How does a protein grip a surface that is both greasy and acidic? The site considered here, on barstar, the bacterial inhibitor of barnase, sets aromatic rings and aliphatic side chains among carboxylates. Covering the greasy parts is favorable, but a carboxylate that loses its water needs a polar partner in return.

The target sequence is: MDERREAIEIDLSAVTTPGELHTVLASALGFPDFYGRNWAAFWDAITGLVEMPRRLRLVGWAGFAAQLPDEARHLRGCLADALTQFPEWSAAVEAVEPSTAPDDGGW

The starting binder is a nanobody, numbered sequentially rather than by an antibody scheme: EVQLVESGGGLVQPGGSLTLSCAASGFTFSTYLMAWYRQAPGKKRELVAYIAPSGRTNYMKSVKGRFTISRDNAKNSVYLQMNSLRAEDTAVYYCAATSALERRRYWGQGTLVTVSS

In silico complex, binder last:
């Protein structure tokens, strides 16, 4: 009976390690407890294990990307590839900053 | 018409083995991620194991080393070999198929596995 969520917001502003990133992503998107915490597992999850929202808002992207640039590149790549390959199944992603004027230039 | 038909469930003693099968039809099987879920009474449905189109597999921690998922694309079938069964494995087991390409998710009707002495 579950309908696809219109939007999910993920707060990345407190993420300081790759492990924390995977924990936050898994919790927000409902990944299984045995989630492998790597980008191949992320791909399996977003394309085959969970129902992605129509929109995904990544709060605090600029700071996160500055602190963990390799992880930001991988996350962006997986989400963008999924949207390109499976547009009707994948989330449209938006990078936002907390409580200030909108800034999506970092996406 | 899409069908997922599970079979192989039954009553087995602790320490025993069962093989679950799921025969699929009505979709391009090789492009789907195939998974087994289970639901015990009073509990939420949980993912047990999956096998991706690439062949990549993963298992919930409590079954890793005891259960093996496999697929045969020529027979449009996915299997779950369950060894060293425990009472906690008692549940209705569901086959599931998901494809982001076709924006589809299908469920079987389930097969009951009871592990009891």
């Amino acid at each position: 009976m579950d309908e696809r969520r219109e939007a999910i917001e993920i707060d990345l502003s407190a993420v300081t390690t790759p492990g924390e990133l995977h924990t936050v992503l898994a919790s927000a998107l409902g990944f299984p407890d045995f989630y492998g915490r790597n980008w191949a597992a992320f791909w399996d999850a977003i394309t085959g294990l969970v129902e992605m929202p129509r929109r995904l808002r990544l709060v605090g992207w600029a700071g996160f990307a500055a602190q963990l640039p390799d992880e930001a590149r991988h996350l962006r790549g997986c989400l963008a590839d999924a949207l390109t390959q499976f547009p009707e199944w994948s989330a449209a992603v938006e990078a936002v900053e907390p409580s200030t004027a909108p800034d999506d230039g970092g996406w | 018409e899409v069908q997922l038909v599970e079979s192989g469930g039954g009553l087995v003693q602790p320490g025993g083995s069962l093989t679950l099968s799921c025969a699929a039809s009505g979709f391009t099987f090789s492009t789907y991620l195939m998974a087994w879920y289970r639901q015990a009474p009073g509990k939420k449905r949980e993912l047990v194991a999956y096998i991706a189109p690439s062949g990549r597999t993963n298992y919930m921690k409590s079954v890793k080393g005891r259960f093996t998922i496999s697929r045969d694309n020529a027979k449009n079938s996915v299997y779950l070999q369950m060894n060293s069964l425990r009472a906690e494995d008692t549940a209705v087991y569901y086959c599931a198929a998901t494809s982001a390409l076709e924006r589809r998710r299908y469920w079987g009707q389930g097969t009951l596995v009871t592990v009891s002495s």

All structures here are predicted, and every verdict on binding is computed from them rather than measured. Each design swaps residues in the reference, meaning the best binder so far, and is compared with it.

Binder Ala100, in CDR3, rests against target Thr47, Phe86 and Trp89. Is swapping Ala100 to Val beneficial, detrimental or neutral?

Result: Detrimental, by prediction. Valine keeps target Thr47 and Phe86 but loses Trp89, which suggests that a branched side chain sits less well here than a methyl group.

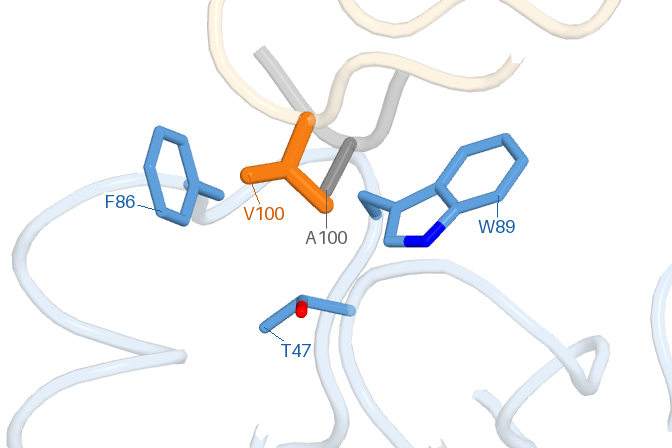
Ala100 to Val, with the old side chain gray, the new one orange, and target Thr47, Phe86 and Trp89 blue. Dashes in these pictures mark polar contacts in a single prediction; the text counts only contacts that most of the models share.

Binder Tyr59, in CDR2, only grazes target Phe34. After swapping Tyr59 to Asn, along with Ala100 to Thr beside target Thr47, Phe86 and Trp89, how well does the nanobody bind?

Result: Less well than before, the prediction says. Asn59 still grazes target Phe34, but both Thr100 and the binder's Thr98 are now out of contact with Trp89. Threonine branches like valine, so the same shape problem is plausible, although the swap at 59 may contribute.

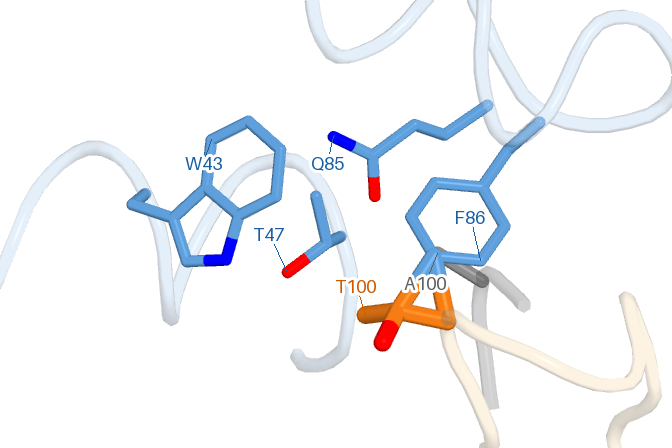
Ala100 to Thr near target Thr47 and Phe86, with the old binder laid onto the new pose.

Binder Tyr50, in CDR2, lies against target Phe34 and Leu49 and hydrogen-bonds to Asp44. Binder Arg103, in CDR3, touches target Trp89 and bonds to the Glu88 backbone, close to the like charge of Arg4. With Tyr50 to Trp and Arg103 to Tyr, does the design bind more or less avidly than the reference?

Result: Far less avidly, as computed. No reliable binding pose emerges, so there are no new contacts to read, and neither swap can be singled out.

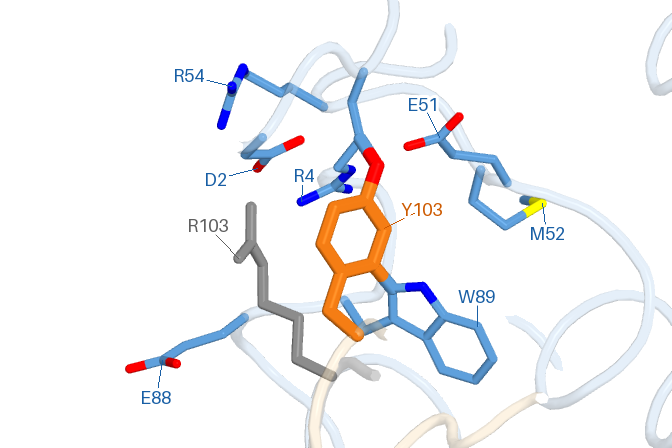
Arg103 to Tyr among target residues including Arg4, Glu88 and Trp89.

Take the same two binder residues, one bonded to target Asp44 and the other to Glu88. Which label fits Tyr50 to His with Arg103 to Trp: beneficial, detrimental or neutral?

Result: Strongly detrimental in the prediction, with the binder's placement uncertain. Histidine is shorter than tyrosine and may fail to reach target Asp44, though this pair cannot establish that.

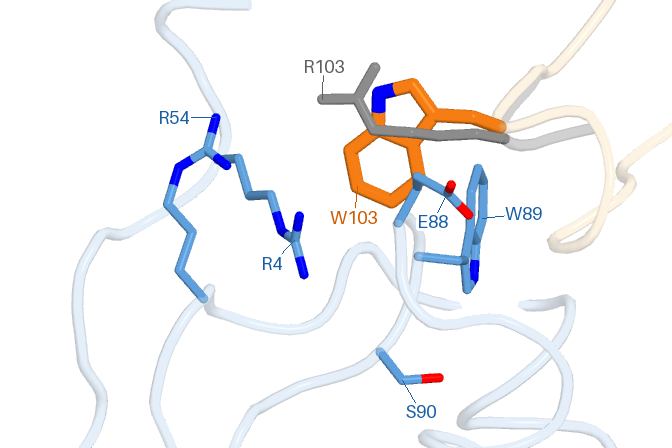
Arg103 to Trp near target Arg4, Glu88 and Trp89.

Binder Thr98, in CDR3, touches target Gly48 and Trp89. After Thr98 to Ile, how well does this design bind?

Result: It is expected to bind less well, and its pose is unresolved. Isoleucine keeps the branch near the backbone while replacing a hydroxyl with more hydrocarbon, which may be an awkward fit against the target's main chain.

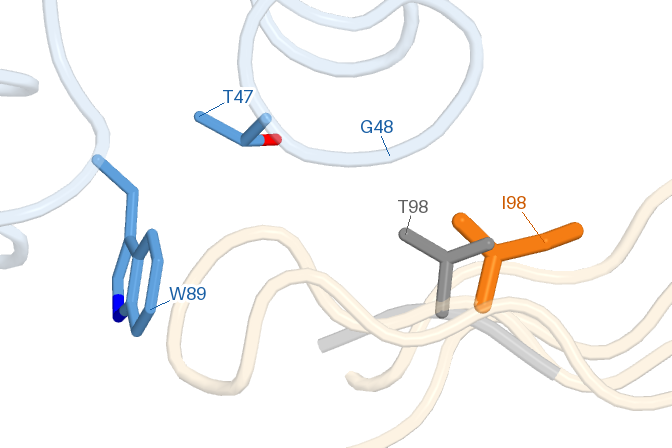
Thr98 to Ile beside target Thr47, Gly48 and Trp89.

In CDR2, binder Asn58 and Tyr50 both lean on target Phe34. Would you expect Tyr50 to Gly with Asn58 to Leu to bind more or less avidly?

Result: Much less avidly, by computation, with no dependable pose. Glycine offers neither a ring nor a hydroxyl, a likely cost, but the effect of the leucine cannot be separated out.

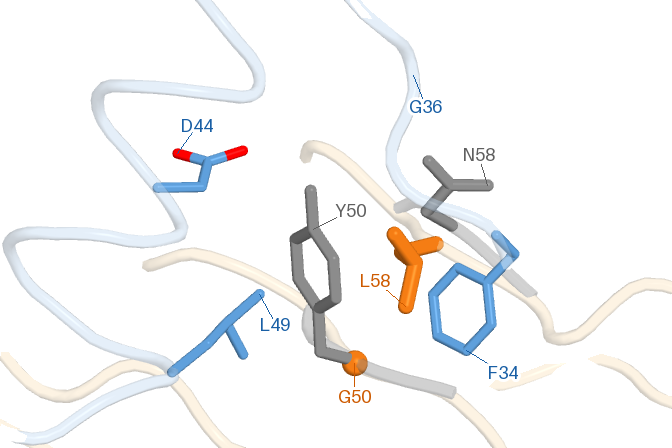
Asn58 to Leu and Tyr50 to Gly, laid onto the earlier pose near target Phe34, Asp44 and Leu49.

Binder Arg56, in CDR2, touches target Ala40 and forms a salt bridge with Asp44, while binder Arg105, in CDR3, hydrogen-bonds to the backbone of target Leu49. Is Arg56 to His with Arg105 to Asn beneficial, detrimental or neutral?

Result: Predicted to be highly detrimental. The binder has no clear placement. Both replacements are shorter and largely uncharged, so either polar link, or both, may be lost.

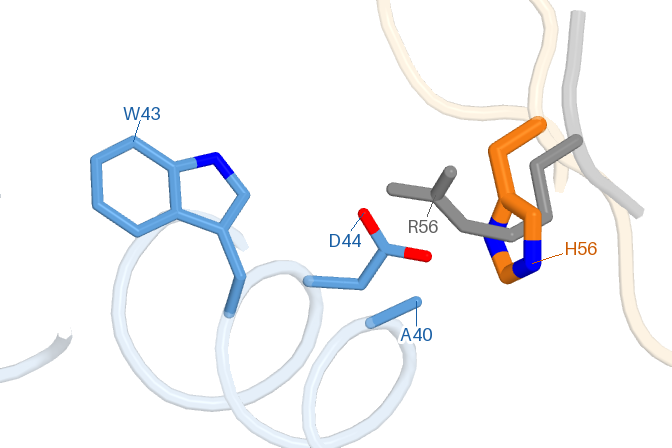
Arg56 to His beside target Ala40, Trp43 and Asp44.

Now swap Tyr50 to Val, where the binder meets target Phe34, Asp44 and Leu49, and Tyr59 to Asp, at the fringe of Phe34. How well does this one bind?

Result: Far less well, as modelled, and without a trustworthy pose. A valine side chain cannot hydrogen-bond to target Asp44, and an added carboxylate at 59 may carry its own cost.

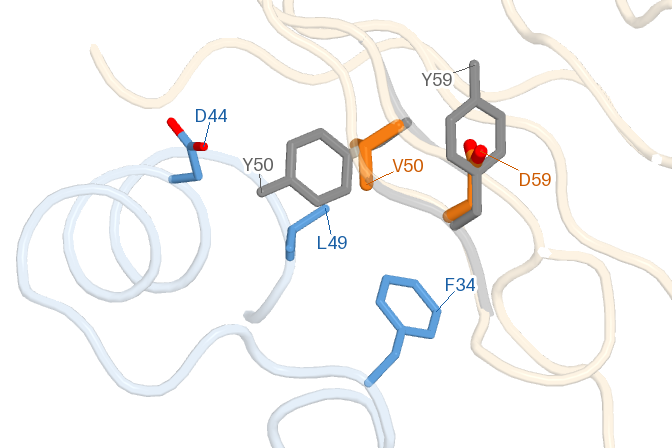
Tyr50 to Val and Tyr59 to Asp, laid onto the earlier pose by target Phe34, Asp44 and Leu49.

Binder Arg104, in CDR3, just brushes target Trp89. If Arg104 to Ser accompanies Tyr50 to Gly, opposite target Asp44, does the design bind more or less avidly?

Result: Far less avidly, in the prediction. The complex is again poorly defined. The missing tyrosine is a natural suspect, but a light contact does not clear position 104.

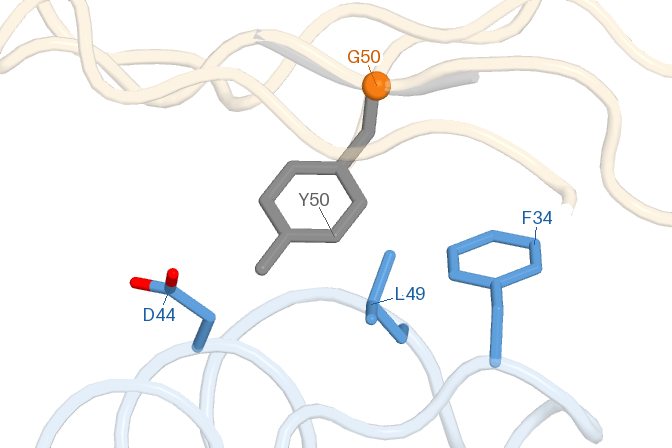
Tyr50 to Gly, laid onto the earlier pose with target Phe34, Asp44 and Leu49.

At those same positions, facing target Asp44 and Trp89, try Tyr50 to Arg with Arg104 to Leu. Beneficial, detrimental or neutral?

Result: Severely detrimental, as computed, with no settled pose. Arginine could in principle pair with target Asp44, but it may be a poor substitute for a ring between Phe34 and Leu49. The second swap again clouds the reading.

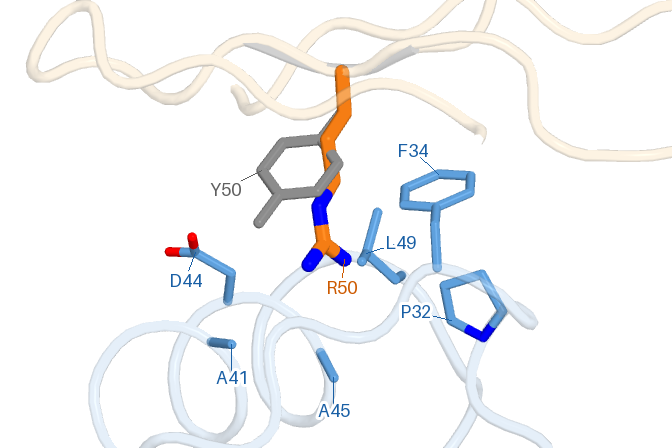
Tyr50 to Arg, laid onto the earlier pose near target Phe34, Asp44 and Leu49.

Binder Ala52, in CDR2, lies at the edge of target Asp44, and binder Thr98 meets target Gly48 and Trp89. After Ala52 to Lys and Thr98 to Tyr, how does binding fare?

Result: It is predicted to be much weaker. Both swaps add bulk, but without a reliable pose the contacts cannot explain the loss. The starting binder is still the reference.

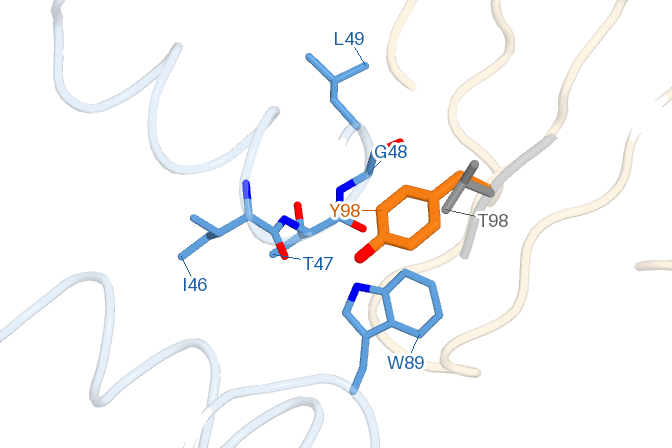
Thr98 to Tyr, laid onto the earlier pose near target Thr47, Gly48 and Trp89.

Binder Leu33, in CDR1, covers target Gly48 and Leu49. Does Leu33 to Tyr make the nanobody bind more or less avidly?

Result: About equally avidly, by prediction, so leucine stays. Tyrosine keeps target Gly48 and hydrogen-bonds to Asp44 and Thr47, but gives up Leu49. The new bonds may only repay the lost packing and the cost of taking polar groups out of water.

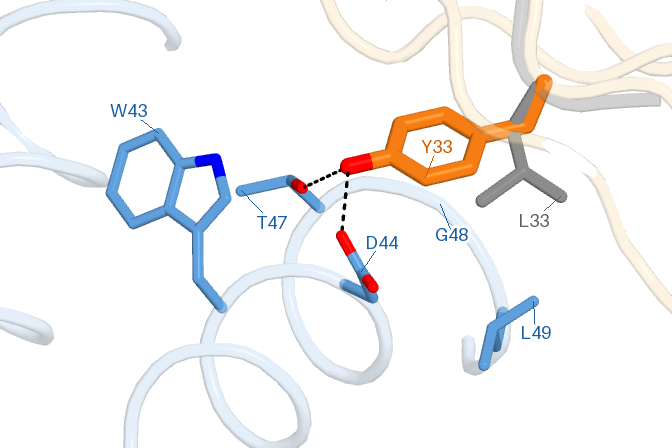
Leu33 to Tyr near target Asp44, Thr47, Gly48 and Leu49.

Return to binder Arg103, which contacts target Glu88 and Trp89 and sits near Arg4. How would you label Arg103 to Trp on its own?

Result: Beneficial, as computed, and this becomes the reference. Tryptophan spreads over target Gly48, Val50, Glu51 and Trp89, while binder Thr98 and Ala100 let go of Trp89. Relief of charge repulsion, new packing, or both could explain the gain. The earlier loss with this same swap now points to its partner, Tyr50 to His.

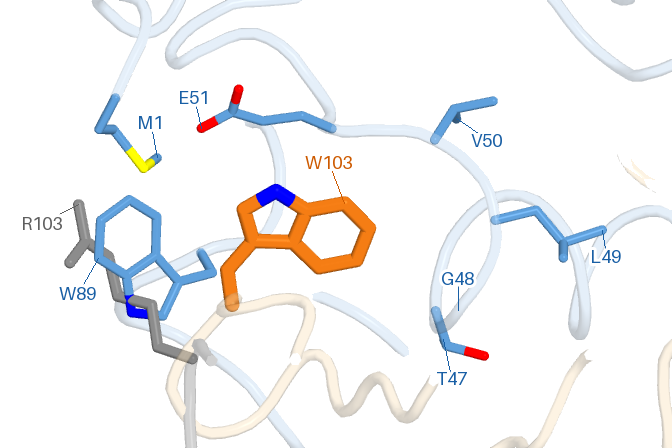
Arg103 to Trp near target Gly48, Val50, Glu51 and Trp89.

Binder Leu101, in CDR3, rests on target Phe86. After Leu101 to His, how well does the design bind?

Result: About as well as before, the prediction suggests, and the swap is not kept. Histidine also rests on target Phe86, so this contact seems undemanding.

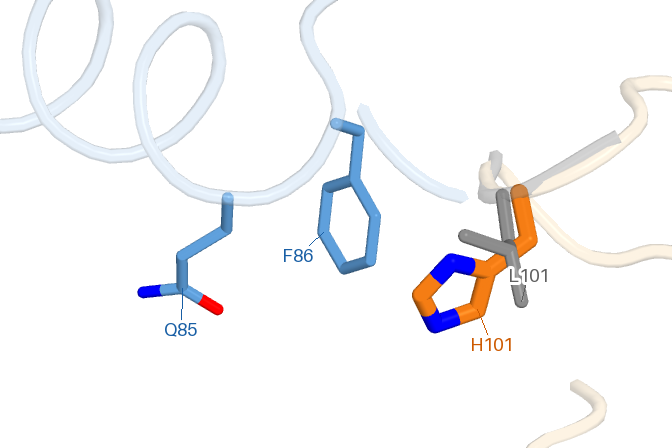
Leu101 to His beside target Gln85 and Phe86.

Binder Arg56 still touches target Ala40 and pairs with Asp44. With Arg56 to Tyr alone, is binding more or less avid than in the reference?

Result: Far less avid, as modelled, and no convincing pose remains. Neutral tyrosine cannot form a salt bridge, and this single swap suggests that the charge pair is an anchor.

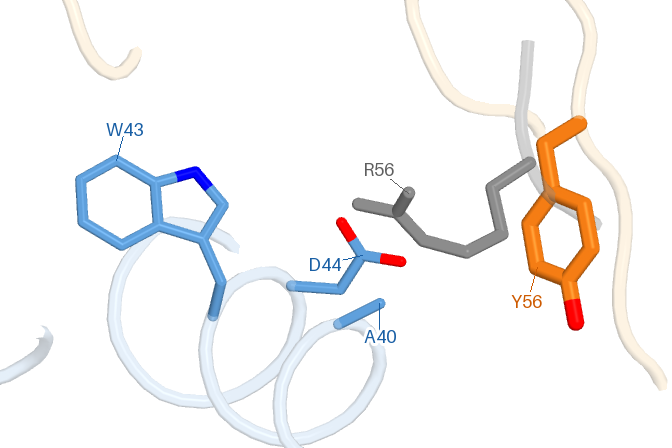
Arg56 to Tyr beside target Ala40, Trp43 and Asp44.

In the reference, binder Asn58 touches target Phe34 and hydrogen-bonds to its backbone, while binder Leu101 meets target Phe86. Is Asn58 to Asp with Leu101 to Ala beneficial, detrimental or neutral?

Result: Predicted to be beneficial, and both swaps enter the reference. Asp58 stays against target Phe34 without the hydrogen bond, and Ala101 still reaches Phe86. These contacts do not explain the gain, and neither swap can claim it alone.

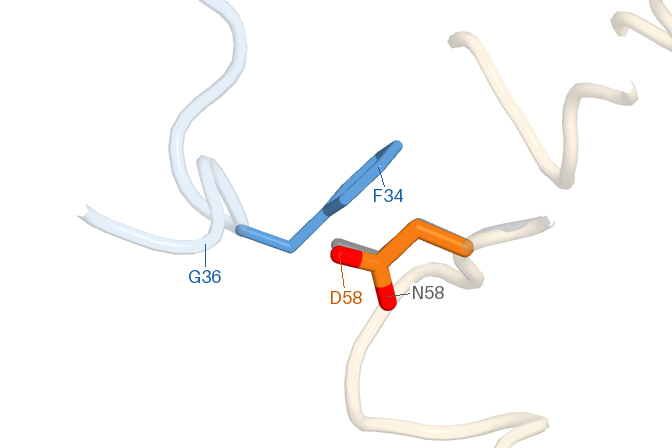
Asn58 to Asp beside target Phe34 and Gly36.

Binder Arg104 now has no consistent contact with the target. After Arg104 to Lys, how well does the nanobody bind?

Result: Far less well, by computation, so arginine stays. Lysine has no consistent contact either, and binder Arg56 picks up target Ala41, neither of which accounts for the drop. Perhaps arginine supports the shape of CDR3. The earlier pairs that changed 104 therefore cannot be blamed on position 50 alone.

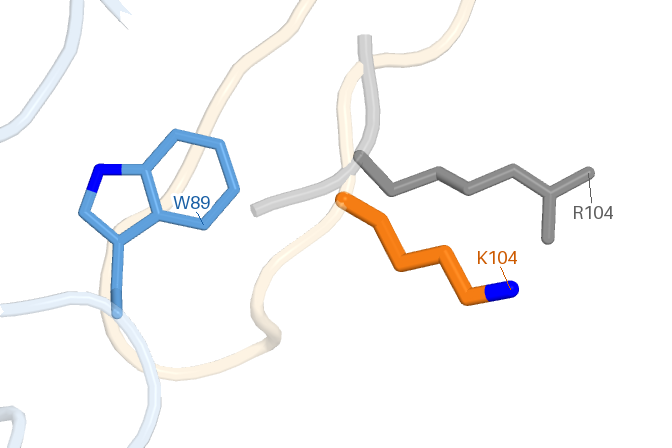
Arg104 to Lys, shown with target Trp89.

Binder Tyr59 still grazes target Phe34, and binder Thr98 now touches only target Gly48. With Tyr59 to Gln and Thr98 to Arg, does the design bind more or less avidly?

Result: More avidly, in the prediction, and both swaps are carried forward. Gln59 remains at the fringe of target Phe34, whereas Arg98 lies along Gly48, reaches Glu51 and hydrogen-bonds to the Val50 backbone. Binder Leu33 also gains target Asp44. A flexible, positive side chain plausibly suits this acidic edge better than isoleucine or tyrosine, though no design isolates it.

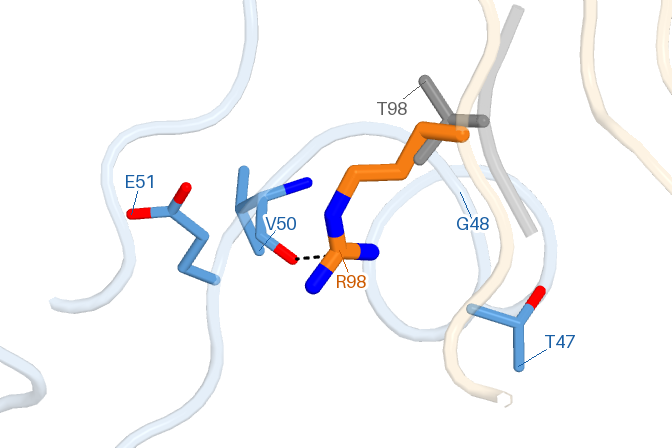
Thr98 to Arg near target Gly48, Val50 and Glu51.

Binder Trp103 now lies against target Glu3, Arg4, Glu51 and Trp89. Which label suits Trp103 to Ser?

Result: Roughly neutral, as computed, and tryptophan is retained. Serine touches only target Trp89 yet does about as well. The earlier gain at 103 may thus owe more to removing arginine than to adding a large ring.

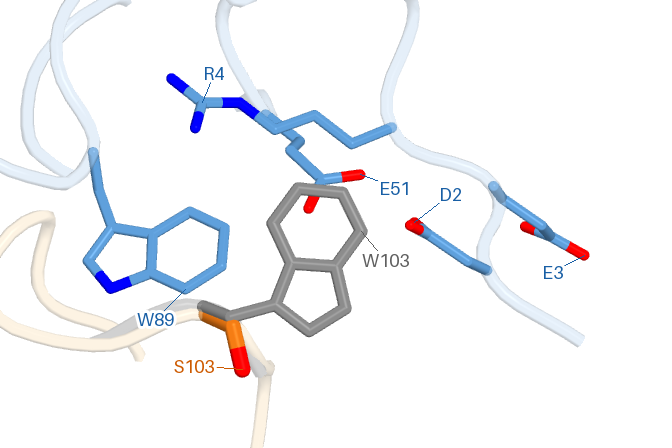
Trp103 to Ser near target Glu3, Arg4, Glu51 and Trp89.

The best design overall carries Asn58 to Asp, Tyr59 to Gln, Thr98 to Arg, Leu101 to Ala and Arg103 to Trp. It is predicted to bind far better than the start, with a confidently modelled interface.

Its sequence is: EVQLVESGGGLVQPGGSLTLSCAASGFTFSTYLMAWYRQAPGKKRELVAYIAPSGRTDQMKSVKGRFTISRDNAKNSVYLQMNSLRAEDTAVYYCAARSAAEWRRYWGQGTLVTVSS

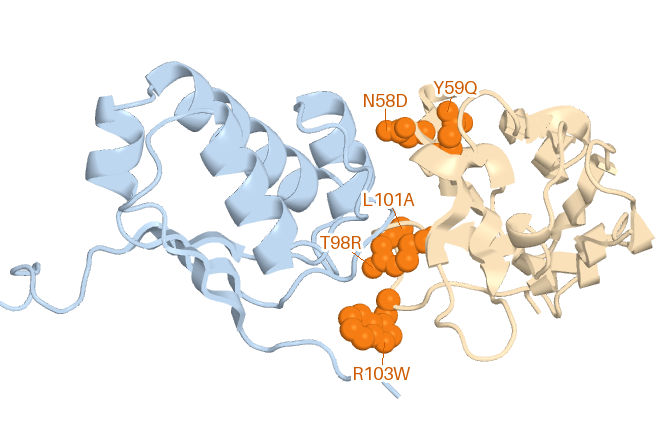
The whole final complex, with the target pale blue, the binder pale orange and the swapped side chains as orange spheres.

What, then, does this target want? The predictions favor meeting target Asp44 with a salt bridge from binder Arg56 and a hydrogen bond from binder Tyr50. Every design that replaces either fares far worse, although Tyr50 is never swapped alone. Beside them, binder Leu47, Tyr50, Asp58 and Met60 surround target Phe34, and binder Leu33 covers target Gly48 and Leu49.

In CDR3, the predictions favor a small alanine at 100 against target Thr47 and Phe86. With less direct support, they favor arginines at 98 and 105 that bond to the target backbone at Val50 and Leu49. Binder positions 101 and 103 accept varied sizes. The predictions argue against branching at 100, isoleucine at 98, a positive charge at 103 near target Arg4, and replacing binder Arg104, which appears to matter even without a steady hold on the target.